# Tuning a minibinder against PhoU

The target is the phosphate-specific transport system accessory protein PhoU, from the Terrabacteria group.

Target sequence: MRSRFDQQLTQLSEMLVQTGELCEQAISQTMVALSSSSDEIAREVIRADAHIDQMERDIEHLCLKLLLQQQPVAGDLRQVSAALKMITDMERIGDQAADIAEIVKSTDMSLVRGFPKIPQMAAKTAAMVHDAVQSFVDRDLALATATQAADDAVDRMFAEVATEMIDFIVHADAADAQKAIDVIMIAKYLERIGDHATNLAEWVDFSITGVHDVSFDTKSA

Starting binder: VSELFSYKLILIRFFDFMIDDGYVDPEFREPMKEVINSGNSVDEMKAFLKEFIDYLYKSKSRRRQ

Folding the sequences together gives this model.
Amino acid sequence: MRSRFDQQLTQLSEMLVQTGELCEQAISQTMVALSSSSDEIAREVIRADAHIDQMERDIEHLCLKLLLQQQPVAGDLRQVSAALKMITDMERIGDQAADIAEIVKSTDMSLVRGFPKIPQMAAKTAAMVHDAVQSFVDRDLALATATQAADDAVDRMFAEVATEMIDFIVHADAADAQKAIDVIMIAKYLERIGDHATNLAEWVDFSITGVHDVSFDTKSA
Amino acid sequence: VSELFSYKLILIRFFDFMIDDGYVDPEFREPMKEVINSGNSVDEMKAFLKEFIDYLYKSKSRRRQ
Repeated sequence: MRSRFDQQLTQLSEMLVQTGELCEQAISQTMVALSSSSDEIAREVIRADAHIDQMERDIEHLCLKLLLQQQPVAGDLRQVSAALKMITDMERIGDQAADIAEIVKSTDMSLVRGFPKIPQMAAKTAAMVHDAVQSFVDRDLALATATQAADDAVDRMFAEVATEMIDFIVHADAADAQKAIDVIMIAKYLERIGDHATNLAEWVDFSITGVHDVSFDTKSA
Repeated sequence: VSELFSYKLILIRFFDFMIDDGYVDPEFREPMKEVINSGNSVDEMKAFLKEFIDYLYKSKSRRRQ
């Protein structure tokens, strides 16, 4: 029979998996809304952000309960603390997916549909969210590290989109310039989703290793 | 609505996005509107757009500090 603490940690992991799935679905559905010109799918992404917000509150309550009632120490304390930090980044991912959906719903997506790098960035960031959450569940440092490294690809894709849109604007009238700016805005939101997915993996790394800020620390032990 | 005016609106909208992204302090909103509105050619507006896109590209570092 599992201890009450182990049962509550399993519940926490299941809730994080569910929240990660909601984030992945939100990211993926922005691309479906974009490709299909569906205002209804875009509105569903915006509404789904409330479900992610509720999961954040529920996970916070469970983490607080664990801290007050079980007094976890060492690795268990870091794991609960990491989950508290991870839900903040997941809420931001939900917000940014909703922001993409607002652009999709309110503007002409014809130019954006011509840029396969946009759905490629979305797929990459959704995979990073998945892998970050999986690394938490499995306590898999190698997967957490690989997820952190994957952000470089998202950053390069954004730089390529920006370069292409600068070139496009040279000869654009105002209507086409507005479309180019919408491409850049969507790409920037996806790049920020990648940043938040990287933060998820960094908190998993912290939960395993006990080290979070390595700016001036070489991790030589 | 003139081409020049349309570009000015695009620049203001994009600058507001950059403020909401957290890389530009909201106190710069009105001074930048004055700079944009003082412009008098479409080519100048395109140059501003390029500068804003370059700024956004240069500002890709994570904001967790």

All structures and binding effects described here are computed predictions, not laboratory measurements.

## 1. Lysine 60 to valine

Binder Lys60, in helix 3, only grazes target Asp155, Lys188, Glu191 and Asp195. With valine there, is binding tightened or loosened?

Loosened, by the look of the prediction, so the starting design remains the reference, the best design so far. Valine rests against target Asp155, Phe158 and Glu191, and a branched, greasy side chain may be a poor neighbor for those acids.

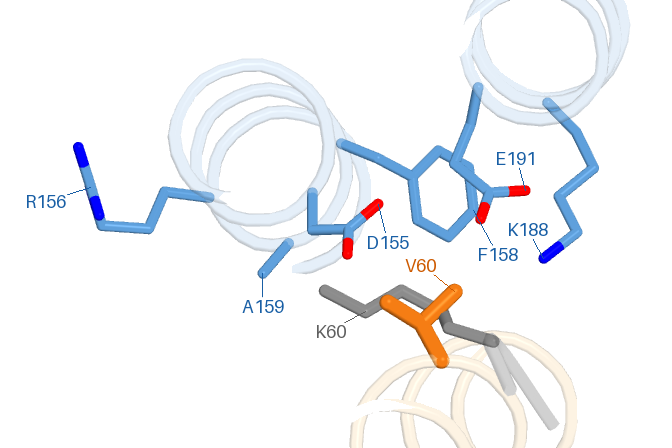
Lysine 60 to valine near target Asp155, Phe158 and Glu191, with the old side chain gray, the new one orange and target residues blue. These views use one predicted model apiece and draw its polar contacts as dashes; only those that persist from model to model count as bonds in the text.

## 2. Aspartate 21 to glutamate

Binder Asp21, in helix 1, forms a salt bridge with target Arg192. Before glutamate goes on the order sheet, does it hurt binding?

No, it is predicted to help, and this candidate becomes the reference. Glu21 keeps the bridge and adds hydrogen bonds with target Tyr189 and Arg192. Its extra carbon probably supplies useful reach, despite the like charge of target Asp99 nearby.

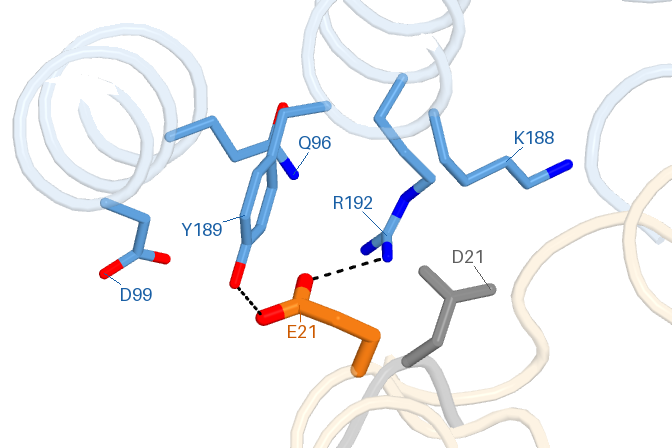
Aspartate 21 to glutamate, with target Asp99, Tyr189 and Arg192.

## 3. Serine 61 to alanine

Binder Ser61, in helix 3, hydrogen-bonds to target Arg192. What's the binding verdict on alanine?

Indifferent: no real change is predicted, and the reference stays. Alanine lacks the hydroxyl and makes no lasting contact, suggesting that this bond contributes little.

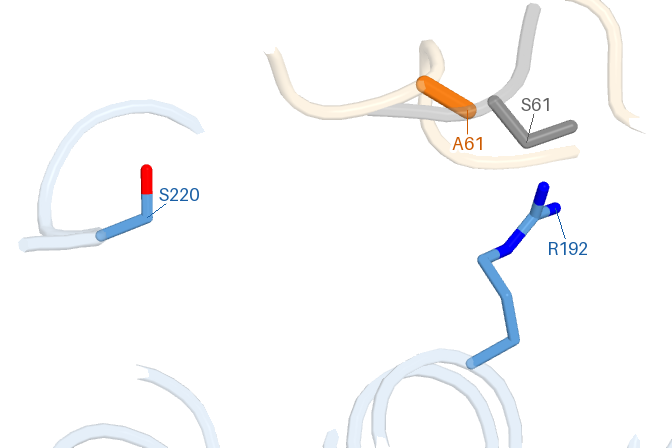
Serine 61 to alanine, with target Arg192 and Ser220.

## 4. Serine 61 to proline, arginine 63 to tryptophan, arginine 64 to leucine

Near the binder's end, Ser61 bonds to target Arg192, Arg63 lies near target Arg92 and Arg192, and Arg64 brushes target Asp89 and His196. Do these mutations tighten or loosen binding?

They loosen it greatly in the prediction and are dropped. No reliable binding arrangement emerges. Proline may disrupt helix 3, though its effect cannot be separated from the others.

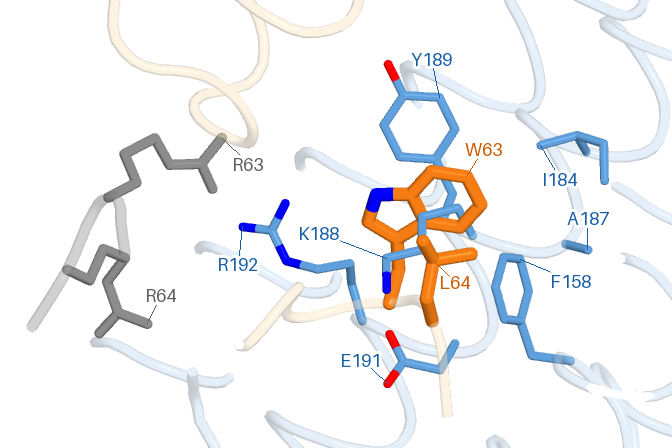
Arginine 63 to tryptophan and arginine 64 to leucine, overlaid on the earlier pose near target Phe158, Lys188 and Arg192.

## 5. Lysine 60 to histidine

In the current reference, binder Lys60 forms salt bridges with target Asp155, Glu191 and Asp195. Does histidine hurt binding?

No, it is modelled as essentially neutral, and the reference stands. Histidine holds no steady contact, so those bridges seem to matter less than their appearance suggests.

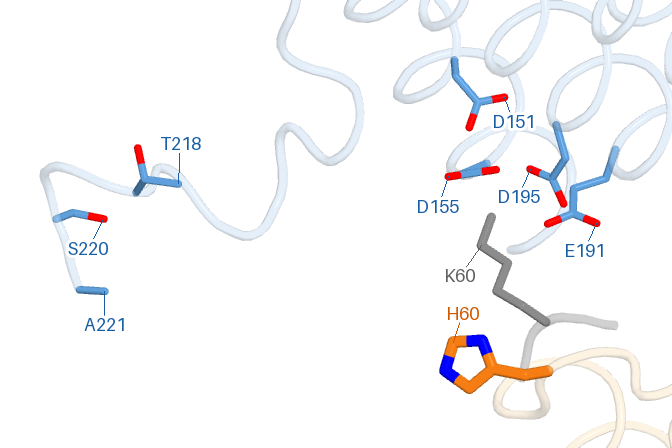
Lysine 60 to histidine, with target Asp155, Glu191 and Asp195.

## 6. Phenylalanine 17 to tryptophan

Binder Phe17, in helix 1, lies against target Met185, Lys188 and Tyr189. What's the verdict on tryptophan?

Favorable: predicted binding is stronger, making this the reference. Trp17 keeps those neighbors and hydrogen-bonds to Tyr189. A broader ring with a hydrogen-bond donor probably suits this partly polar patch, even though binder Arg13 loses its salt bridge to target Asp182.

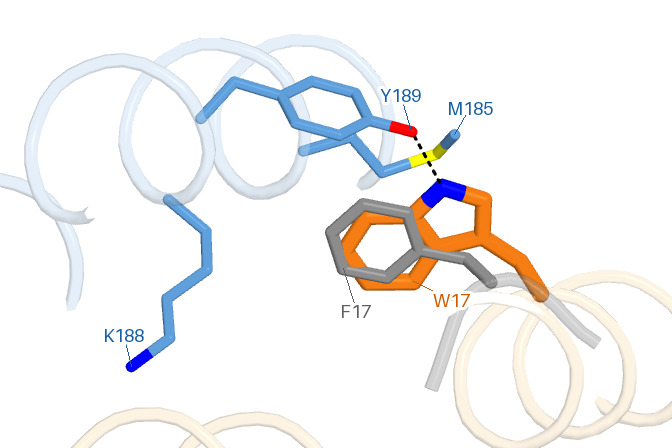
Phenylalanine 17 to tryptophan, with target Met185, Lys188 and Tyr189.

## 7. Glutamate 21 to aspartate, isoleucine 53 to glutamate, lysine 60 to glutamine

Binder Glu21 engages target Tyr189 and Arg192. In helix 3, Ile53 nestles against target Ala162, Ile166 and Ile184, while Lys60 skims the target's tail. Is binding tightened or loosened by these mutations?

Loosened severely, the model says, and the candidate is discarded. The binder cannot be placed with confidence. Putting a charge into Ile53's hydrophobic patch is a plausible cause, and shortening residue 21 also reverses an earlier gain.

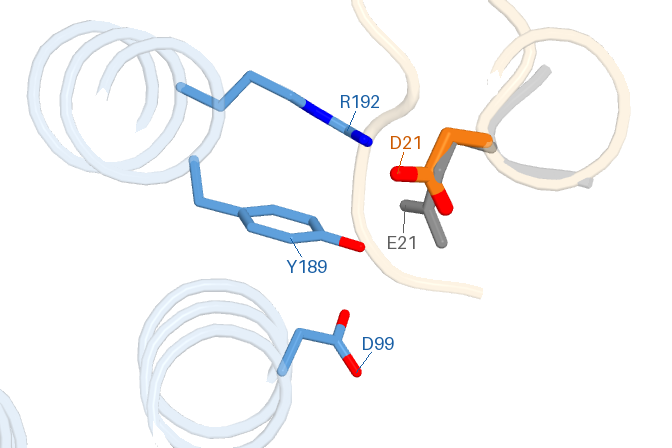
Glutamate 21 to aspartate, overlaid on the earlier pose near target Asp99, Tyr189 and Arg192.

## 8. Lysine 58 to valine, lysine 60 to glutamine, serine 61 to glycine

Binder Lys58 and Lys60 hardly reach the target's tail, while Ser61 touches target Arg192 and hydrogen-bonds to Asp195. Would ordering this trio cost any binding?

No, the computed effect is about neutral, and the reference is unchanged. Gln60 meets target Asp155, while Val58 and Gly61 find no stable partners. This stretch of helix 3 appears fairly tolerant.

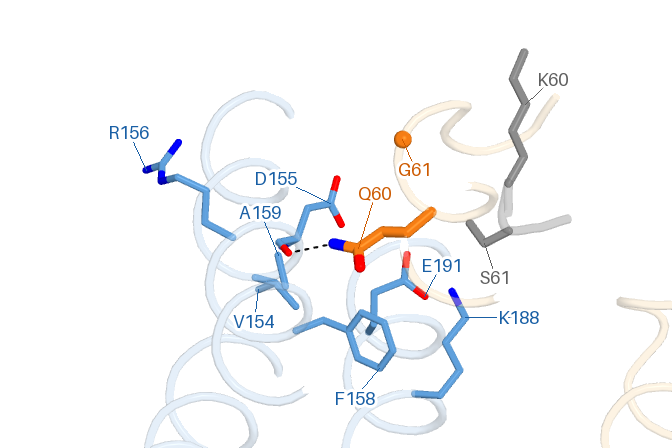
Lysine 60 to glutamine and serine 61 to glycine near target Asp155, Phe158 and Glu191, with the old binder overlaid on the new pose.

## 9. Arginine 64 to leucine

Binder Arg64 touches target Thr88 and sits near the like-charged Arg92. What's the verdict on leucine?

Indifferent: predicted binding hardly moves, so the reference keeps arginine. Leucine makes no persistent contact, and losing a contact may offset relieving a repulsion.

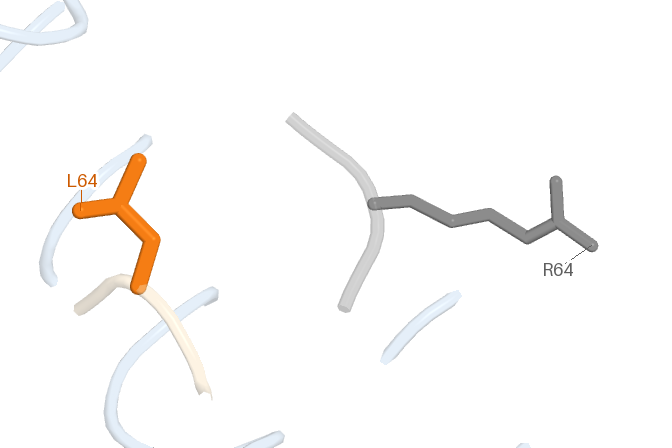
Arginine 64 to leucine, with the old binder overlaid on the new pose and no target residue close enough to draw.

## 10. Glutamate 21 to leucine, leucine 49 to phenylalanine, serine 61 to tyrosine

Binder Glu21 bonds to target Tyr189 and Arg192, Leu49 in helix 3 contacts target Ile169 and Ile181, and Ser61 meets target Arg192 and Asp195. With all three replaced, is binding tighter or looser?

Looser, according to the prediction, so the reference holds. The binder shifts, Phe49 keeps the same partners, and Tyr61 has none. Leu21 still touches Tyr189 and Arg192 but cannot form glutamate's polar bonds, which may explain part of the loss.

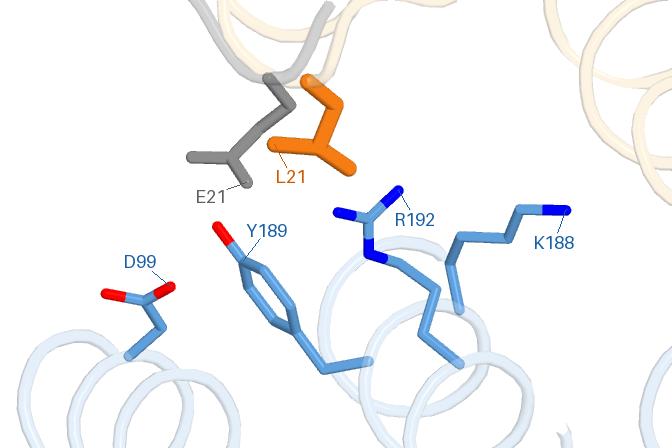
Glutamate 21 to leucine, with target Tyr189 and Arg192.

## 11. Phenylalanine 14 to glycine, arginine 63 to isoleucine, arginine 64 to valine

Binder Phe14, in helix 1, leans on target Ile181. Arg63 contacts target Asp195 and Asn199, and Arg64 touches target Thr88. Before this candidate is ordered, does it hurt binding?

Yes, predicted binding suffers badly, and it is set aside. Gly14 merely grazes target Met185, while Ile63 and Val64 make no steady contact. Glycine removes a hydrophobic ring and tends to destabilize helices, making it a likely but unproven culprit.

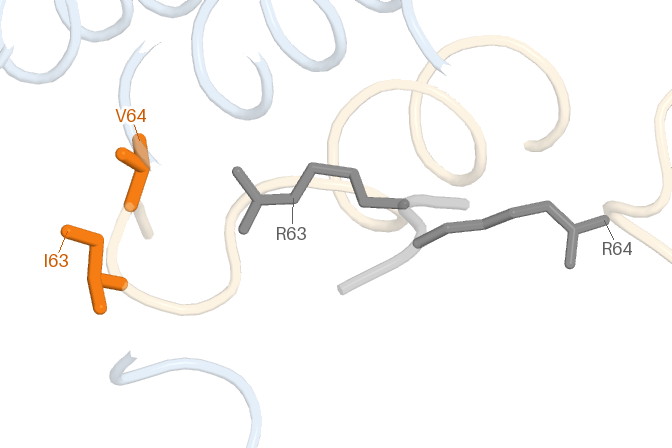
Arginine 63 to isoleucine and arginine 64 to valine, with the old binder overlaid on the new pose and no target residue close enough to draw.

## 12. Serine 6 to lysine, tyrosine 7 to tryptophan, arginine 64 to leucine

Early in helix 1, binder Ser6 brushes target Ala174, while Tyr7 hydrogen-bonds to the backbone of target Ala172 and covers Asp173, Ala174 and Ala177. Binder Arg64 touches target Thr88. What's the verdict on this combination?

Favorable: stronger binding is predicted, and all three mutations enter the reference. Lys6 settles against Ala174, Trp7 keeps tyrosine's packing partners without its hydrogen bond, and Leu64 just reaches target Phe216. Since Leu64 alone is neutral, the gain probably comes from fuller packing at binder position 6, 7 or both.

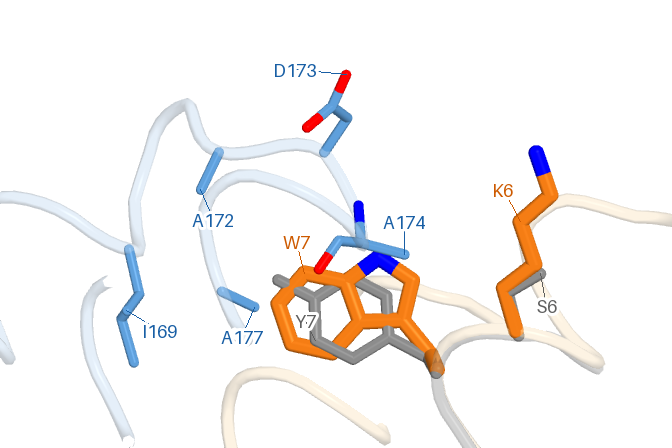
Tyrosine 7 to tryptophan and serine 6 to lysine, with target Asp173, Ala174 and Ala177.

## 13. Glutamate 21 to aspartate, leucine 49 to methionine, isoleucine 53 to leucine

Binder Glu21 holds target Tyr189 and Arg192, Leu49 meets target Ile169 and Ile181, and Ile53 meets target Ala162, Ile166 and Ile184. Do these mutations tighten or loosen binding?

They loosen it sharply in the model, and none is kept. Asp21 and Met49 retain those partners, while Leu53 loses Ala162. Altered reach and shape may add up, but such modest contact changes do not explain so large a drop.

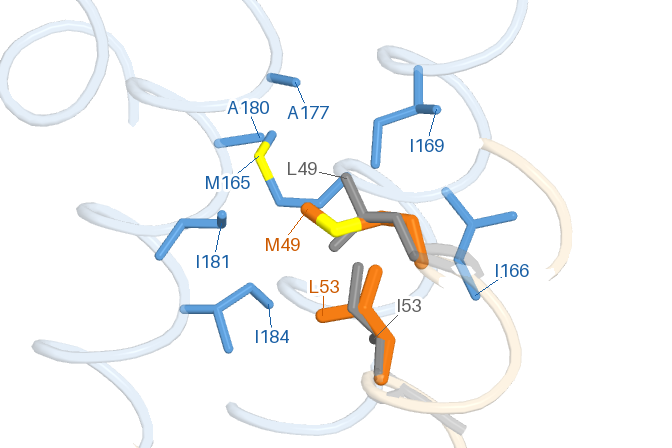
Isoleucine 53 to leucine and leucine 49 to methionine, with target Ile166, Ile169, Ile181 and Ile184.

## 14. Isoleucine 10 to threonine, glutamate 21 to lysine, arginine 63 to leucine

Binder Ile10, in helix 1, touches target Ala174, Glu21 pairs with target Arg192, and Arg63 now has no regular partner. Would these mutations hurt binding?

Yes, expected binding suffers heavily, and the reference stays. The binder docks differently, with Thr10 on target Ile166, Ile169 and Val170, Lys21 barely reaching target Gln178, and Leu63 free. Repulsion between Lys21 and target Arg192 could disfavor the original arrangement, though that mutation is not tested alone.

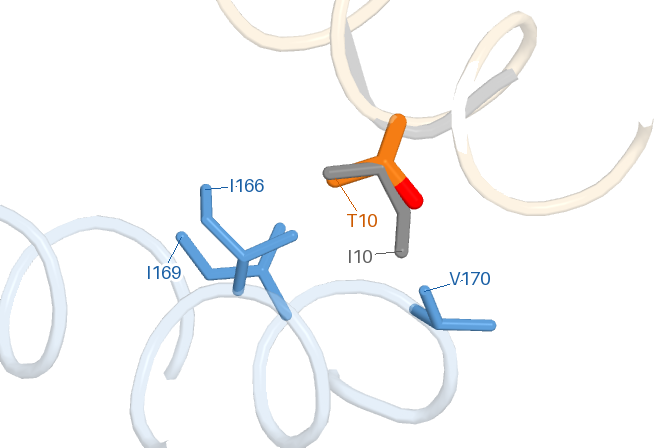
Isoleucine 10 to threonine near target Ile166, Ile169 and Val170, with the old binder overlaid on the new pose.

## 15. Isoleucine 10 to valine

Binder Ile10 rests on target Ala174. What's the binding verdict on valine?

Indifferent: no real change is computed, so isoleucine stays. Val10 contacts target Ala177 and Gln178 instead, and binder Lys6 loses its contact with Ala174, apparently an even trade.

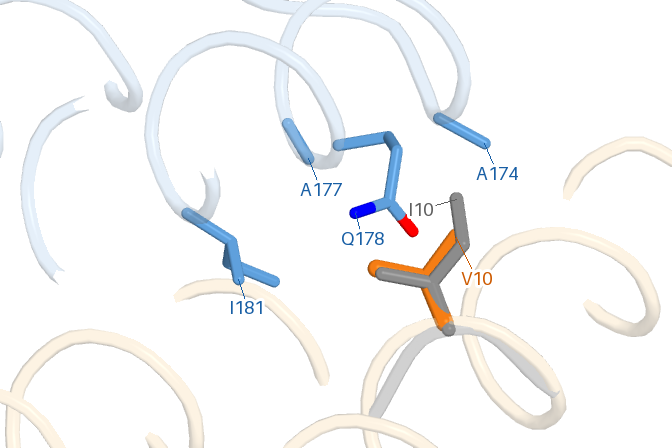
Isoleucine 10 to valine, with target Ala174, Ala177 and Gln178.

## What PhoU wants from a binder

The best design overall is candidate 12, which carries Lys6, Trp7, Trp17, Glu21 and Leu64. Its interface is confidently modelled, and it is predicted to bind far better than the start.

Final binder: VSELFKWKLILIRFFDWMIDEGYVDPEFREPMKEVINSGNSVDEMKAFLKEFIDYLYKSKSRRLQ

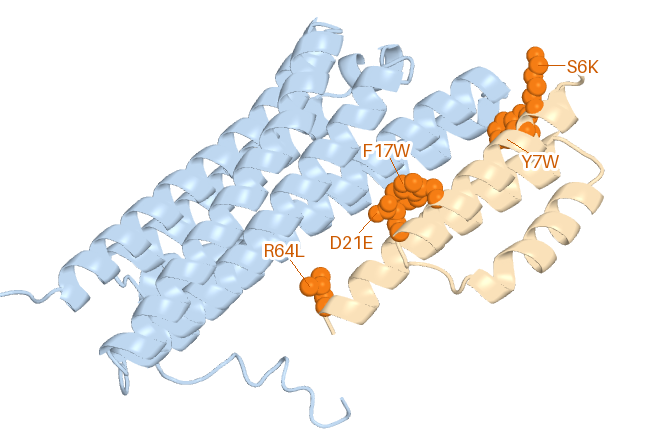
The final complex, with the target pale blue, the binder pale orange and the side chains that differ from the start as orange spheres.

The predictions favor an interface built on binder helices 1 and 3. The clearest preferences, each shown by a single mutation, are tryptophan at 17, against target Met185, Lys188 and Tyr189, and glutamate at 21, reaching target Tyr189 and Arg192. Binder Lys6 and Trp7 are favored around target Ala174, though they are only tested together.

Combined mutations suggest keeping hydrophobic binder Phe14, Leu49 and Ile53 against the target's isoleucine-rich patch. Binder position 10 accepts isoleucine or valine, and positions 58, 60, 61 and 64 tolerate some substitution.

The predictions disfavor valine at binder position 60. With less certainty about individual blame, they also warn against glycine at 14, proline at 61, a charge at 53, losing the acid at 21, and making several seemingly conservative swaps at once in the heart of the interface.